# Changing a minibinder against holo-ACP synthase

The target is holo-ACP synthase from Balneatrix alpica: MIIGIGTDLVEIARIEAVLTRTANRFARKILADAEWALFEQSSQPAAWLAKRWAAKEACAKALGTGVAQGISLTHMQVFNDELGAPYLQLVDRAMEIAQSKGINQWHLSLADEQAYALAFVVMSRNPSVQAQS

The starting minibinder: SKKIRKALDKIEKAMKKIGKLLDKKDPPDLDPVEARFRKVAKMFRKLVKAMEEADLSPEIEKEFEKALFAMLKKFESLGKRLAKIAAKKMFQ

Co-folded model of the target and the binder:
Amino acid sequence: MIIGIGTDLVEIARIEAVLTRTANRFARKILADAEWALFEQSSQPAAWLAKRWAAKEACAKALGTGVAQGISLTHMQVFNDELGAPYLQLVDRAMEIAQSKGINQWHLSLADEQAYALAFVVMSRNPSVQAQS
Amino acid sequence: SKKIRKALDKIEKAMKKIGKLLDKKDPPDLDPVEARFRKVAKMFRKLVKAMEEADLSPEIEKEFEKALFAMLKKFESLGKRLAKIAAKKMFQ
């Protein structure tokens, strides 16, 4: 059963402007320590970060809270599998809220865009599947 | 269940309108199209909440979830089209 959905569409130039103005302070608020090495390896930091921002905003909307109620952007972490596909991990307060709603499965889709980052998150309660972490 | 079907139909109609605007050879200012896209996203969230709050039989719930999943895939494709066209307009 689908419990929540979220989408976010972010102009990459907006993220680039914030990075230029604030150096890495903005990125440090968005990224968990586990994500930081991936950011440092990126040849396109504004586009890379825009995708993560969009993914985390979409995730917060799918949880039904937005970035509120004790949820931090660092609680919603984005990684890539061996084939390069993005996936989402929830920790701390974000995981607590997901569990309280019976959410045990989620899917993340990121668009490969030049000017915009687009993210889709779908969260589900599936009794046949163990919770993701 | 009649309320949920009506909501699905409204969402499909709204997505078709976005698609028609994006199909124009020289598409208009994209700000109104992006606003429509964000409104459809809100409609999906409201629908999901309504489905959760409805006491649907398992058979009806599965039917609506299948329809919802199919429509979400179409909506994702529509968002990718919007982002692609927006990128092209930046370079014109």
């Amino acid at each position: 059963m689908i419990i929540g959905i979220g989408t976010d569409l972010v102009e990459i130039a907006r993220i680039e402007a914030v990075l230029t103005r604030t150096a890495n302070r903005f990125a440090r608020k968005i990224l968990a320590d586990a994500e930081w090495a991936l950011f440092e390896q990126s040849s396109q930091p504004a586009a890379w970060l825009a995708k993560r921002w969009a993914a985390k905003e979409a995730c917060a909307k799918a949880l039904g809270t937005g970035v509120a109620q004790g949820i931090s952007l660092t609680h919603m972490q984005v990684f890539n599998d061996e084939l390069g596909a993005p996936y989402l991990q929830l920790v701390d307060r974000a995981m607590e809220i997901a569990q309280s709603k019976g959410i045990n499965q989620w899917h993340l889709s990121l668009a490969d865009e030049q000017a915009y980052a687009l993210a889709f998150v779908v969260m589900s309660r599936n009794p046949s599947v163990q919770a993701q972490s | 269940s009649k309320k949920i079907r009506k909501a699905l139909d409204k969402i499909e109609k709204a997505m078709k309108k976005i698609g028609k605007l994006l199909d124009k050879k020289d598409p208009p200012d994209l700000d109104p199209v992006e606003a429509r896209f964000r409104k459809v996203a809100k409609m999906f969230r409201k629908l999901v909440k309504a489905m959760e709050e409805a006491d649907l039989s398992p058979e009806i719930e599965k039917e609506f979830e299948k329809a919802l999943f199919a429509m979400l895939k179409k909506f994702e494709s529509l968002g990718k089209r919007l982002a692609k066209i927006a990128a092209k307009k930046m370079f014109q």

All structures and binding outcomes here are computed predictions, not measurements.

## 1. G79N

Gly79, on binder helix 3, only grazes the target's Leu118. In your view, is G79N a gain or a loss for binding?

Prediction: Seemingly a loss.

The mutant cannot be placed on the target with confidence, so its contacts are unknown. Perhaps asparagine needs more room than this spot offers. The starting design remains the current lead.

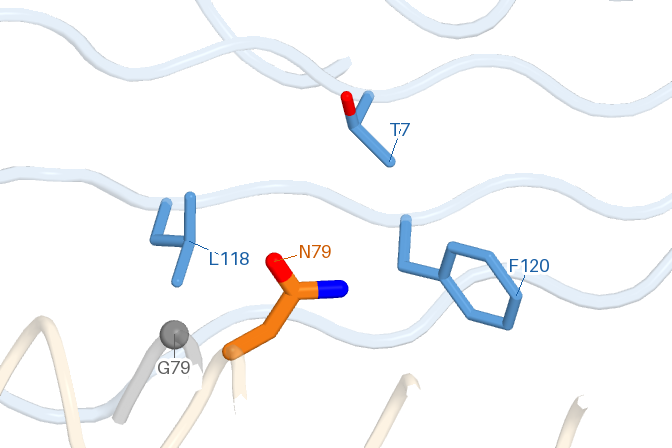
G79N beside the target's Thr7, Leu118 and Phe120, with the old residue gray, the new one orange and target residues blue. Here and below, any dashes link polar atoms that lie close in one sampled model; some don't hold up in repeat predictions, and the text doesn't count them.

## 2. A83M

Ala83, on binder helix 3, rests against the target's Glu113. Would the A83M mutant bind more weakly than the current lead, or more strongly?

Prediction: Much more strongly, most likely.

Methionine keeps that contact and also reaches the target's Leu9, Ala111, Asp112, Tyr116 and Leu118. Its long, nonpolar side chain probably fills a hollow that alanine leaves empty. A83M is carried forward.

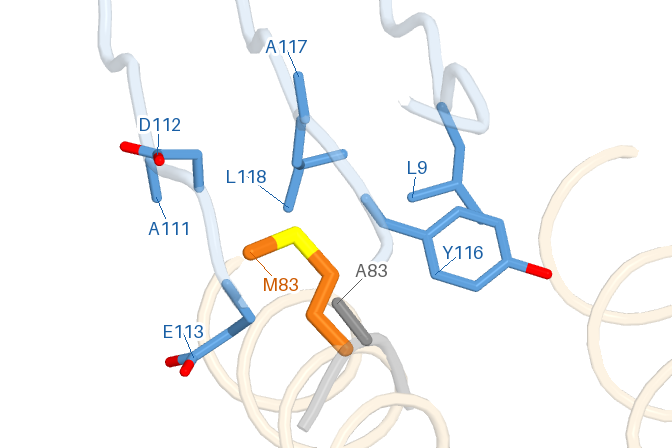
A83M among the target's Leu9, Ala111, Asp112, Glu113, Tyr116 and Leu118.

## 3. E61D+E76A

On binder helix 3, Glu61 meets the target's Met1, while Glu76 hydrogen-bonds to the target's Ser109 and leans on its Phe120. What does E61D+E76A do to affinity?

Prediction: Lowers it sharply.

Asp61 hardly reaches Met1, and Ala76 keeps Phe120 but loses the hydrogen bond. Shorter side chains plausibly cover less of the target, though neither change can be blamed alone. Both are dropped.

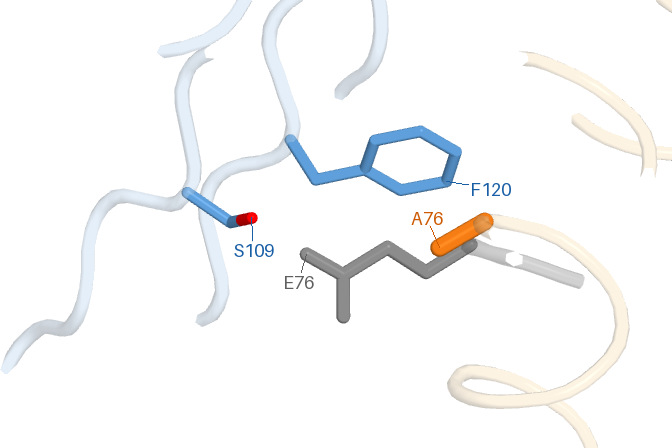
E76A beside the target's Ser109 and Phe120.

## 4. M83I

The binder's Met83 sits among the target's Leu9, Ala111, Asp112, Glu113, Tyr116 and Leu118. With M83I made, would you call the result a stronger or weaker binder?

Prediction: Much stronger.

Isoleucine keeps all those neighbours except Leu9. Elsewhere, the binder's Phe37 gains the target's Phe120, and its Lys80 the target's Ala111. A branched, less flexible side chain may fill the hollow while letting the helices settle better. This mutant becomes the current lead.

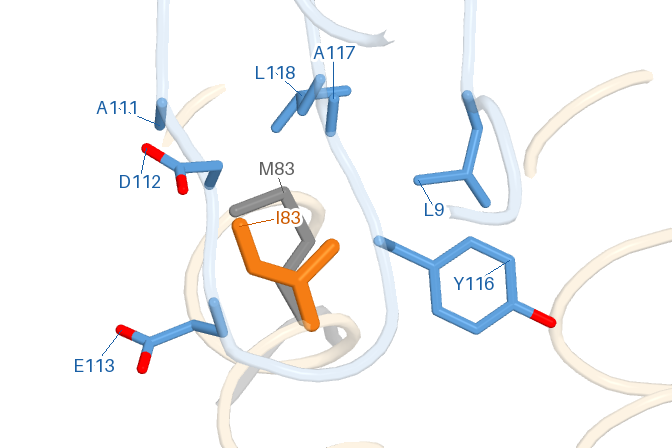
M83I among the target's Leu9, Ala111, Asp112, Glu113, Tyr116 and Leu118.

## 5. E61R+F69L+F91N

Along binder helix 3, Glu61 now just brushes the target's Met1, while Phe69 and Phe91 lie against the target's Ile2 and Gln114, respectively. By your best estimate, does E61R+F69L+F91N strengthen, weaken or preserve binding?

Prediction: Strengthens it, by this estimate.

Arg61 and Leu69 make much the same contacts as before, while Asn91 hydrogen-bonds to Gln114. Pairing two polar amides may help, but no change is tested alone. All three are kept.

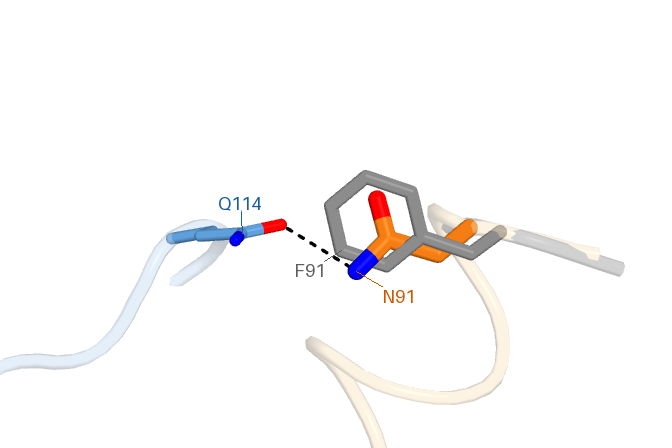
F91N beside the target's Gln114.

## 6. A41L

Ala41, on binder helix 2, sits against the target's Thr7. Would you say A41L is a gain or a loss for binding?

Prediction: Seemingly a large loss.

Leucine touches the target's Ile5 and Gly6 as well as Thr7, so the contacts alone do not explain the result. Its bulk may crowd a place where helix and target strand already fit closely. Ala41 stays.

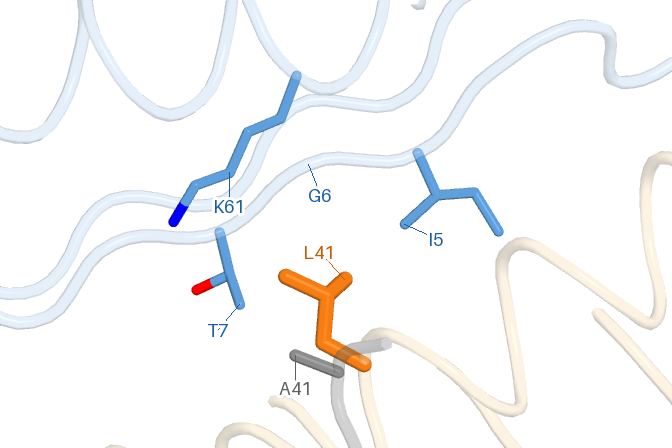
A41L beside the target's Ile5, Gly6, Thr7 and Lys61.

## 7. F37V

Phe37, on binder helix 2, lies across the target's Leu118 and Phe120. Would the F37V mutant bind more weakly than the current lead, or more strongly?

Prediction: Much more weakly, most likely.

Valine makes no lasting contact with the target, and the binder's Ile83 loses Leu118 too. Valine is hydrophobic, but apparently too short to span the gap that the ring bridges. Phe37 stays.

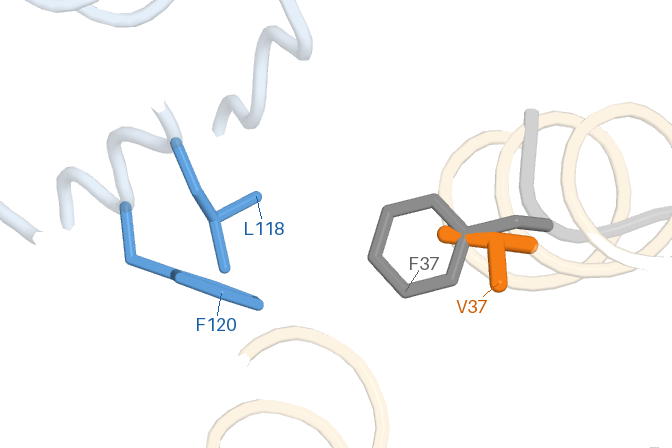
F37V beside the target's Leu118 and Phe120.

## 8. E52S

Glu52, on binder helix 2, touches the target's Met1. What does E52S do to affinity?

Prediction: Leaves it about unchanged.

Serine only skims the target's Met1 and Ile2, which suggests that glutamate's contact at this end of the interface contributes little. The change is not adopted.

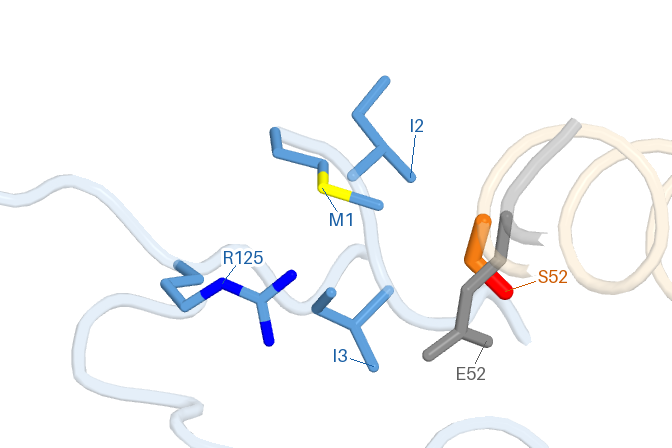
E52S near the target's Met1, Ile2, Ile3 and Arg125.

## 9. E52L+E76K

The binder's Glu52 still touches the target's Met1, and its Glu76 hydrogen-bonds to the target's Ser109 while resting on Phe120. Would you call the E52L+E76K mutant a stronger or weaker binder?

Prediction: Stronger.

Leu52 covers the target's Met1 and Ile3, a nonpolar patch that plausibly suits leucine. Lys76 lies along Ser109 and Phe120 without the hydrogen bond, so reach may matter more there than that bond. The credit cannot be divided, and both changes join the current lead.

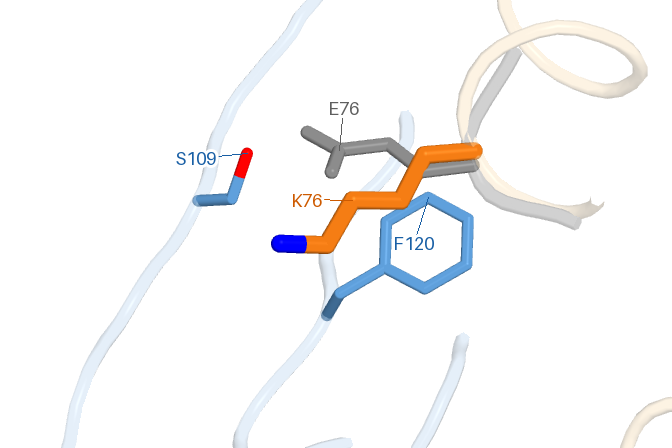
E76K beside the target's Ser109 and Phe120.

## 10. F37V+I83R

The binder's Phe37 now contacts the target's Thr7 and Leu118, and its Ile83 the target's Ala111, Asp112, Glu113 and Tyr116. Do you estimate that F37V+I83R strengthens, weakens or preserves binding?

Prediction: Weakens it greatly, by this estimate.

No reliable bound arrangement emerges. F37V is already costly alone, so arginine's share is unknown, although a large charged group may fit the hollow poorly despite the acidic residues nearby. Neither change is kept.

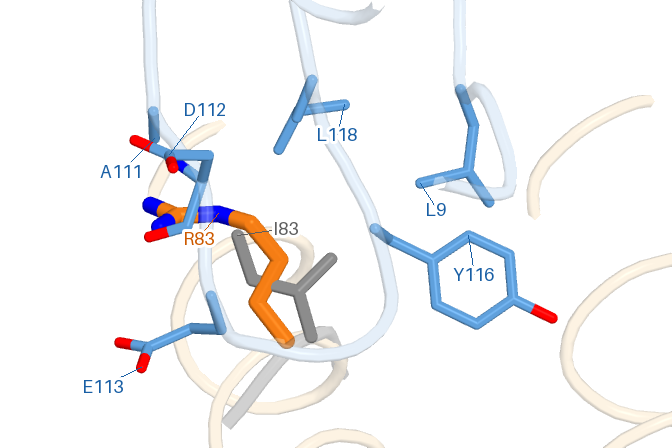
I83R, with the mutant overlaid on the earlier design's pose, among the target's Leu9, Ala111, Asp112, Glu113, Tyr116 and Leu118.

## 11. L52Q+K76E+I83A

In the binder, Leu52 covers the target's Met1 and Ile3, Lys76 its Ser109 and Phe120, and Ile83 its Ala111, Asp112, Glu113 and Tyr116. Is L52Q+K76E+I83A a gain or a loss, in your view?

Prediction: Seemingly a large loss.

Gln52 keeps both neighbours and Glu76 regains its hydrogen bond, but Ala83 loses Ala111 and Asp112. Given the single changes at position 83, the emptied hollow is a likely contributor, though the other changes may also hurt. The current lead stands.

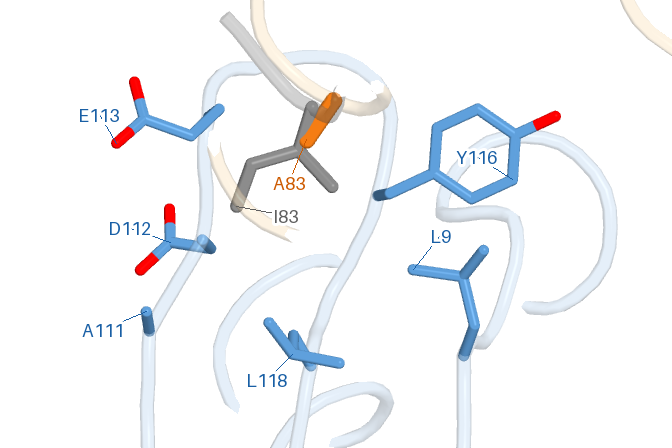
I83A among the target's Leu9, Ala111, Asp112, Glu113, Tyr116 and Leu118.

## 12. F37Y+L82W+N91H

The binder's Phe37 rests on the target's Thr7 and Leu118. On binder helix 3, Leu82 grazes the target's Leu9, and Asn91 hydrogen-bonds to its Gln114. Would F37Y+L82W+N91H bind more weakly than the current lead, or more strongly?

Prediction: More weakly, most likely.

Trp82 presses on the target's Leu9 and Tyr116, and His91 keeps the hydrogen bond, but Tyr37 scarcely meets the target's Leu118 and Phe120. Either tyrosine's polar hydroxyl or tryptophan's bulk might unseat the ring at 37. All three changes are dropped.

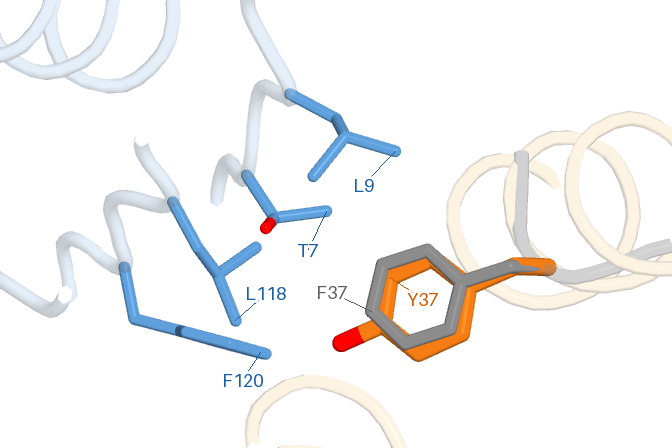
F37Y near the target's Thr7, Leu9, Leu118 and Phe120.

## 13. E34D+R45Q+V48I

On binder helix 2, Glu34 touches the target's Leu9 and hydrogen-bonds to its Tyr116. Arg45 lies against the target's Ile5 and similarly charged Lys61, and Val48 against the target's Ile2 and Ile5. What does E34D+R45Q+V48I do to affinity?

Prediction: Lowers it.

Gln45 hydrogen-bonds to the Ile5 backbone, and Ile48 spreads along the target from Ile2 to Ile5, but the shorter Asp34 loses Tyr116 and hardly reaches Leu9. That loss may outweigh the new contacts, though it is not isolated. The current lead is unchanged.

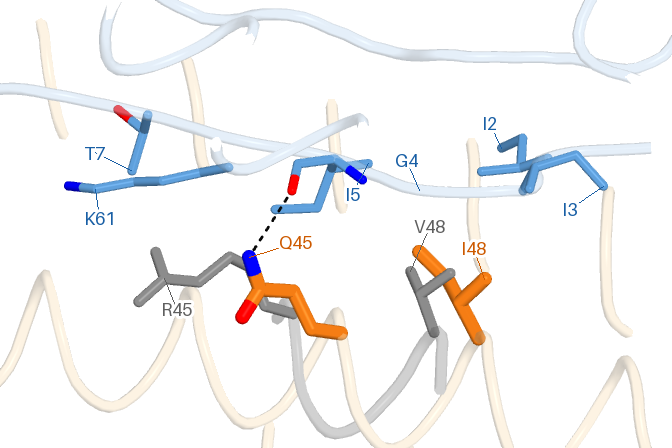
V48I and R45Q near the target's Ile2, Ile3, Gly4, Ile5 and Lys61.

## 14. R38K+K80E

Arg38, on binder helix 2, contacts the target's Leu9 and hydrogen-bonds to its backbone. Lys80, on helix 3, touches the target's Ala111. With R38K+K80E made, would you call the binder stronger or weaker?

Prediction: Neither; comparable to before.

Lys38 merely brushes Leu9, and Glu80 skims the target's Ala111 and Leu118. The old contacts seem dispensable, unless the changes offset each other. Neither is carried forward.

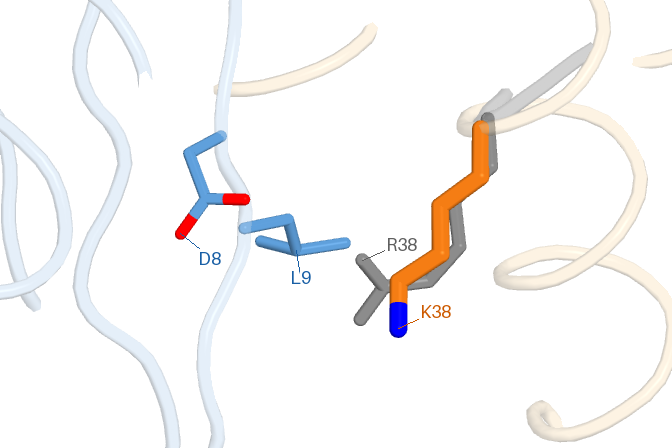
R38K beside the target's Asp8 and Leu9.

## 15. L72Q+A87V

On binder helix 3, Leu72 sits on the target's Ile5, while Ala87 lightly touches the target loop of Glu113, Gln114 and Ala115. By your estimate, does L72Q+A87V strengthen, weaken or preserve binding?

Prediction: Weakens it, by this estimate.

Gln72 still meets Ile5, and Val87 presses on Glu113 and Gln114. The binder's Ile83 trades the target's Ala111 and Asp112 for Leu9 and Leu118. The cost could come from this shift or from setting a polar amide against isoleucine. Both changes are dropped.

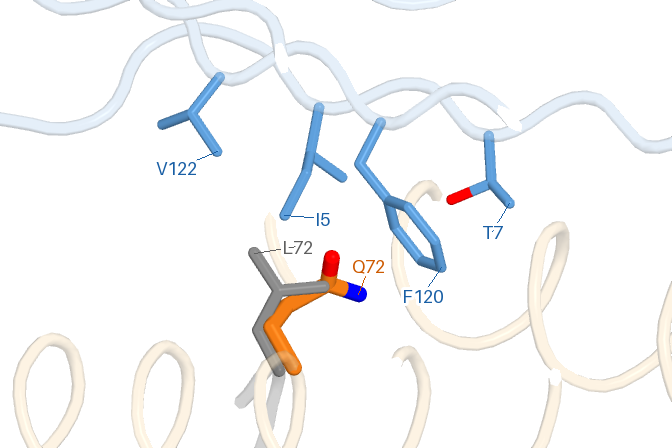
L72Q near the target's Ile5, Thr7, Phe120 and Val122.

## 16. V48H+N91Q

The binder's Val48 contacts the target's Ile2 and Ile5, and its Asn91 hydrogen-bonds to the target's Gln114. Would you judge V48H+N91Q a gain or a loss?

Prediction: Seemingly neither; a wash.

His48 lies along the target from Ile2 to Ile5 and hydrogen-bonds to the Ile2 backbone, while Gln91 keeps the bond to Gln114. However, the binder's Leu52 and Leu68 lose their contacts with the target's first residues, so gains and losses may cancel. The current lead stands.

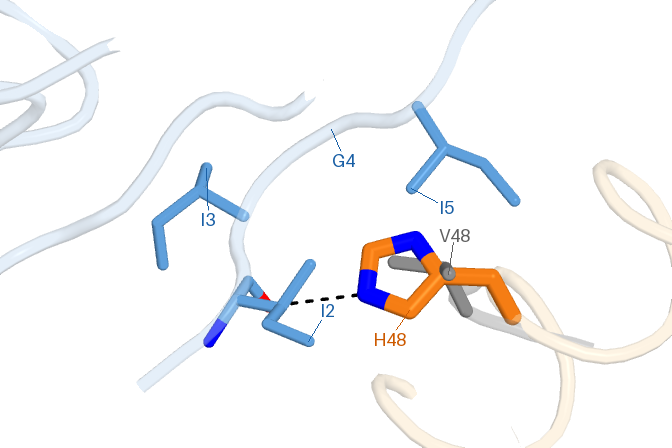
V48H beside the target's Ile2, Ile3, Gly4 and Ile5.

## What the predictions favor

The best design is mutant 9, which carries E52L+E61R+F69L+E76K+A83I+F91N relative to the start. It is predicted to bind far better than the starting design, with a confidently modelled interface.

Its sequence: SKKIRKALDKIEKAMKKIGKLLDKKDPPDLDPVEARFRKVAKMFRKLVKAMLEADLSPEIRKEFEKALLAMLKKFKSLGKRLIKIAAKKMNQ

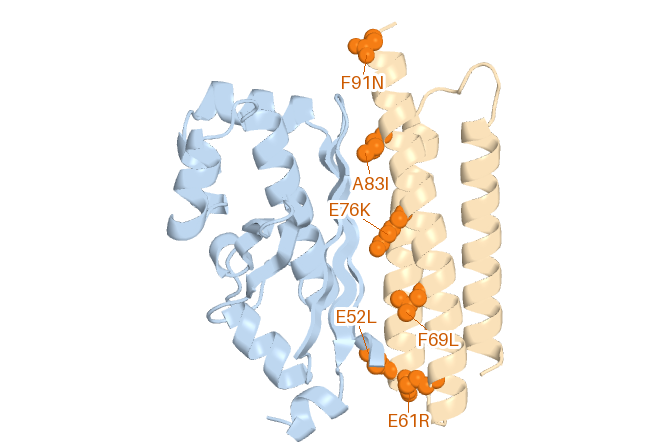
The final complex, with the target pale blue, the binder pale orange and side chains that differ from the start as orange spheres.

The predictions favor a binder whose helices 2 and 3 lay well-fitted nonpolar side chains across the target's strands. The clearest evidence is at binder position 83, where isoleucine beats methionine and methionine beats alanine, and at 37, where phenylalanine reaches the target's Leu118 and valine falls short. Small residues are favored at 41 and 79, where leucine and asparagine, respectively, do worse.

Less certainly, since these changes come in groups, the predictions favor leucine at binder positions 52 and 72 against the target's hydrophobic first strand, and lysine at 76. Polar partners appear to suit the edges, with the binder's Glu34 bonding to the target's Tyr116 and its Asn91 to the target's Gln114.

The predictions argue against shrinking the anchors at 37 and 83, enlarging the small residues at 41 and 79, or adding a contact at the expense of neighbours that already fit.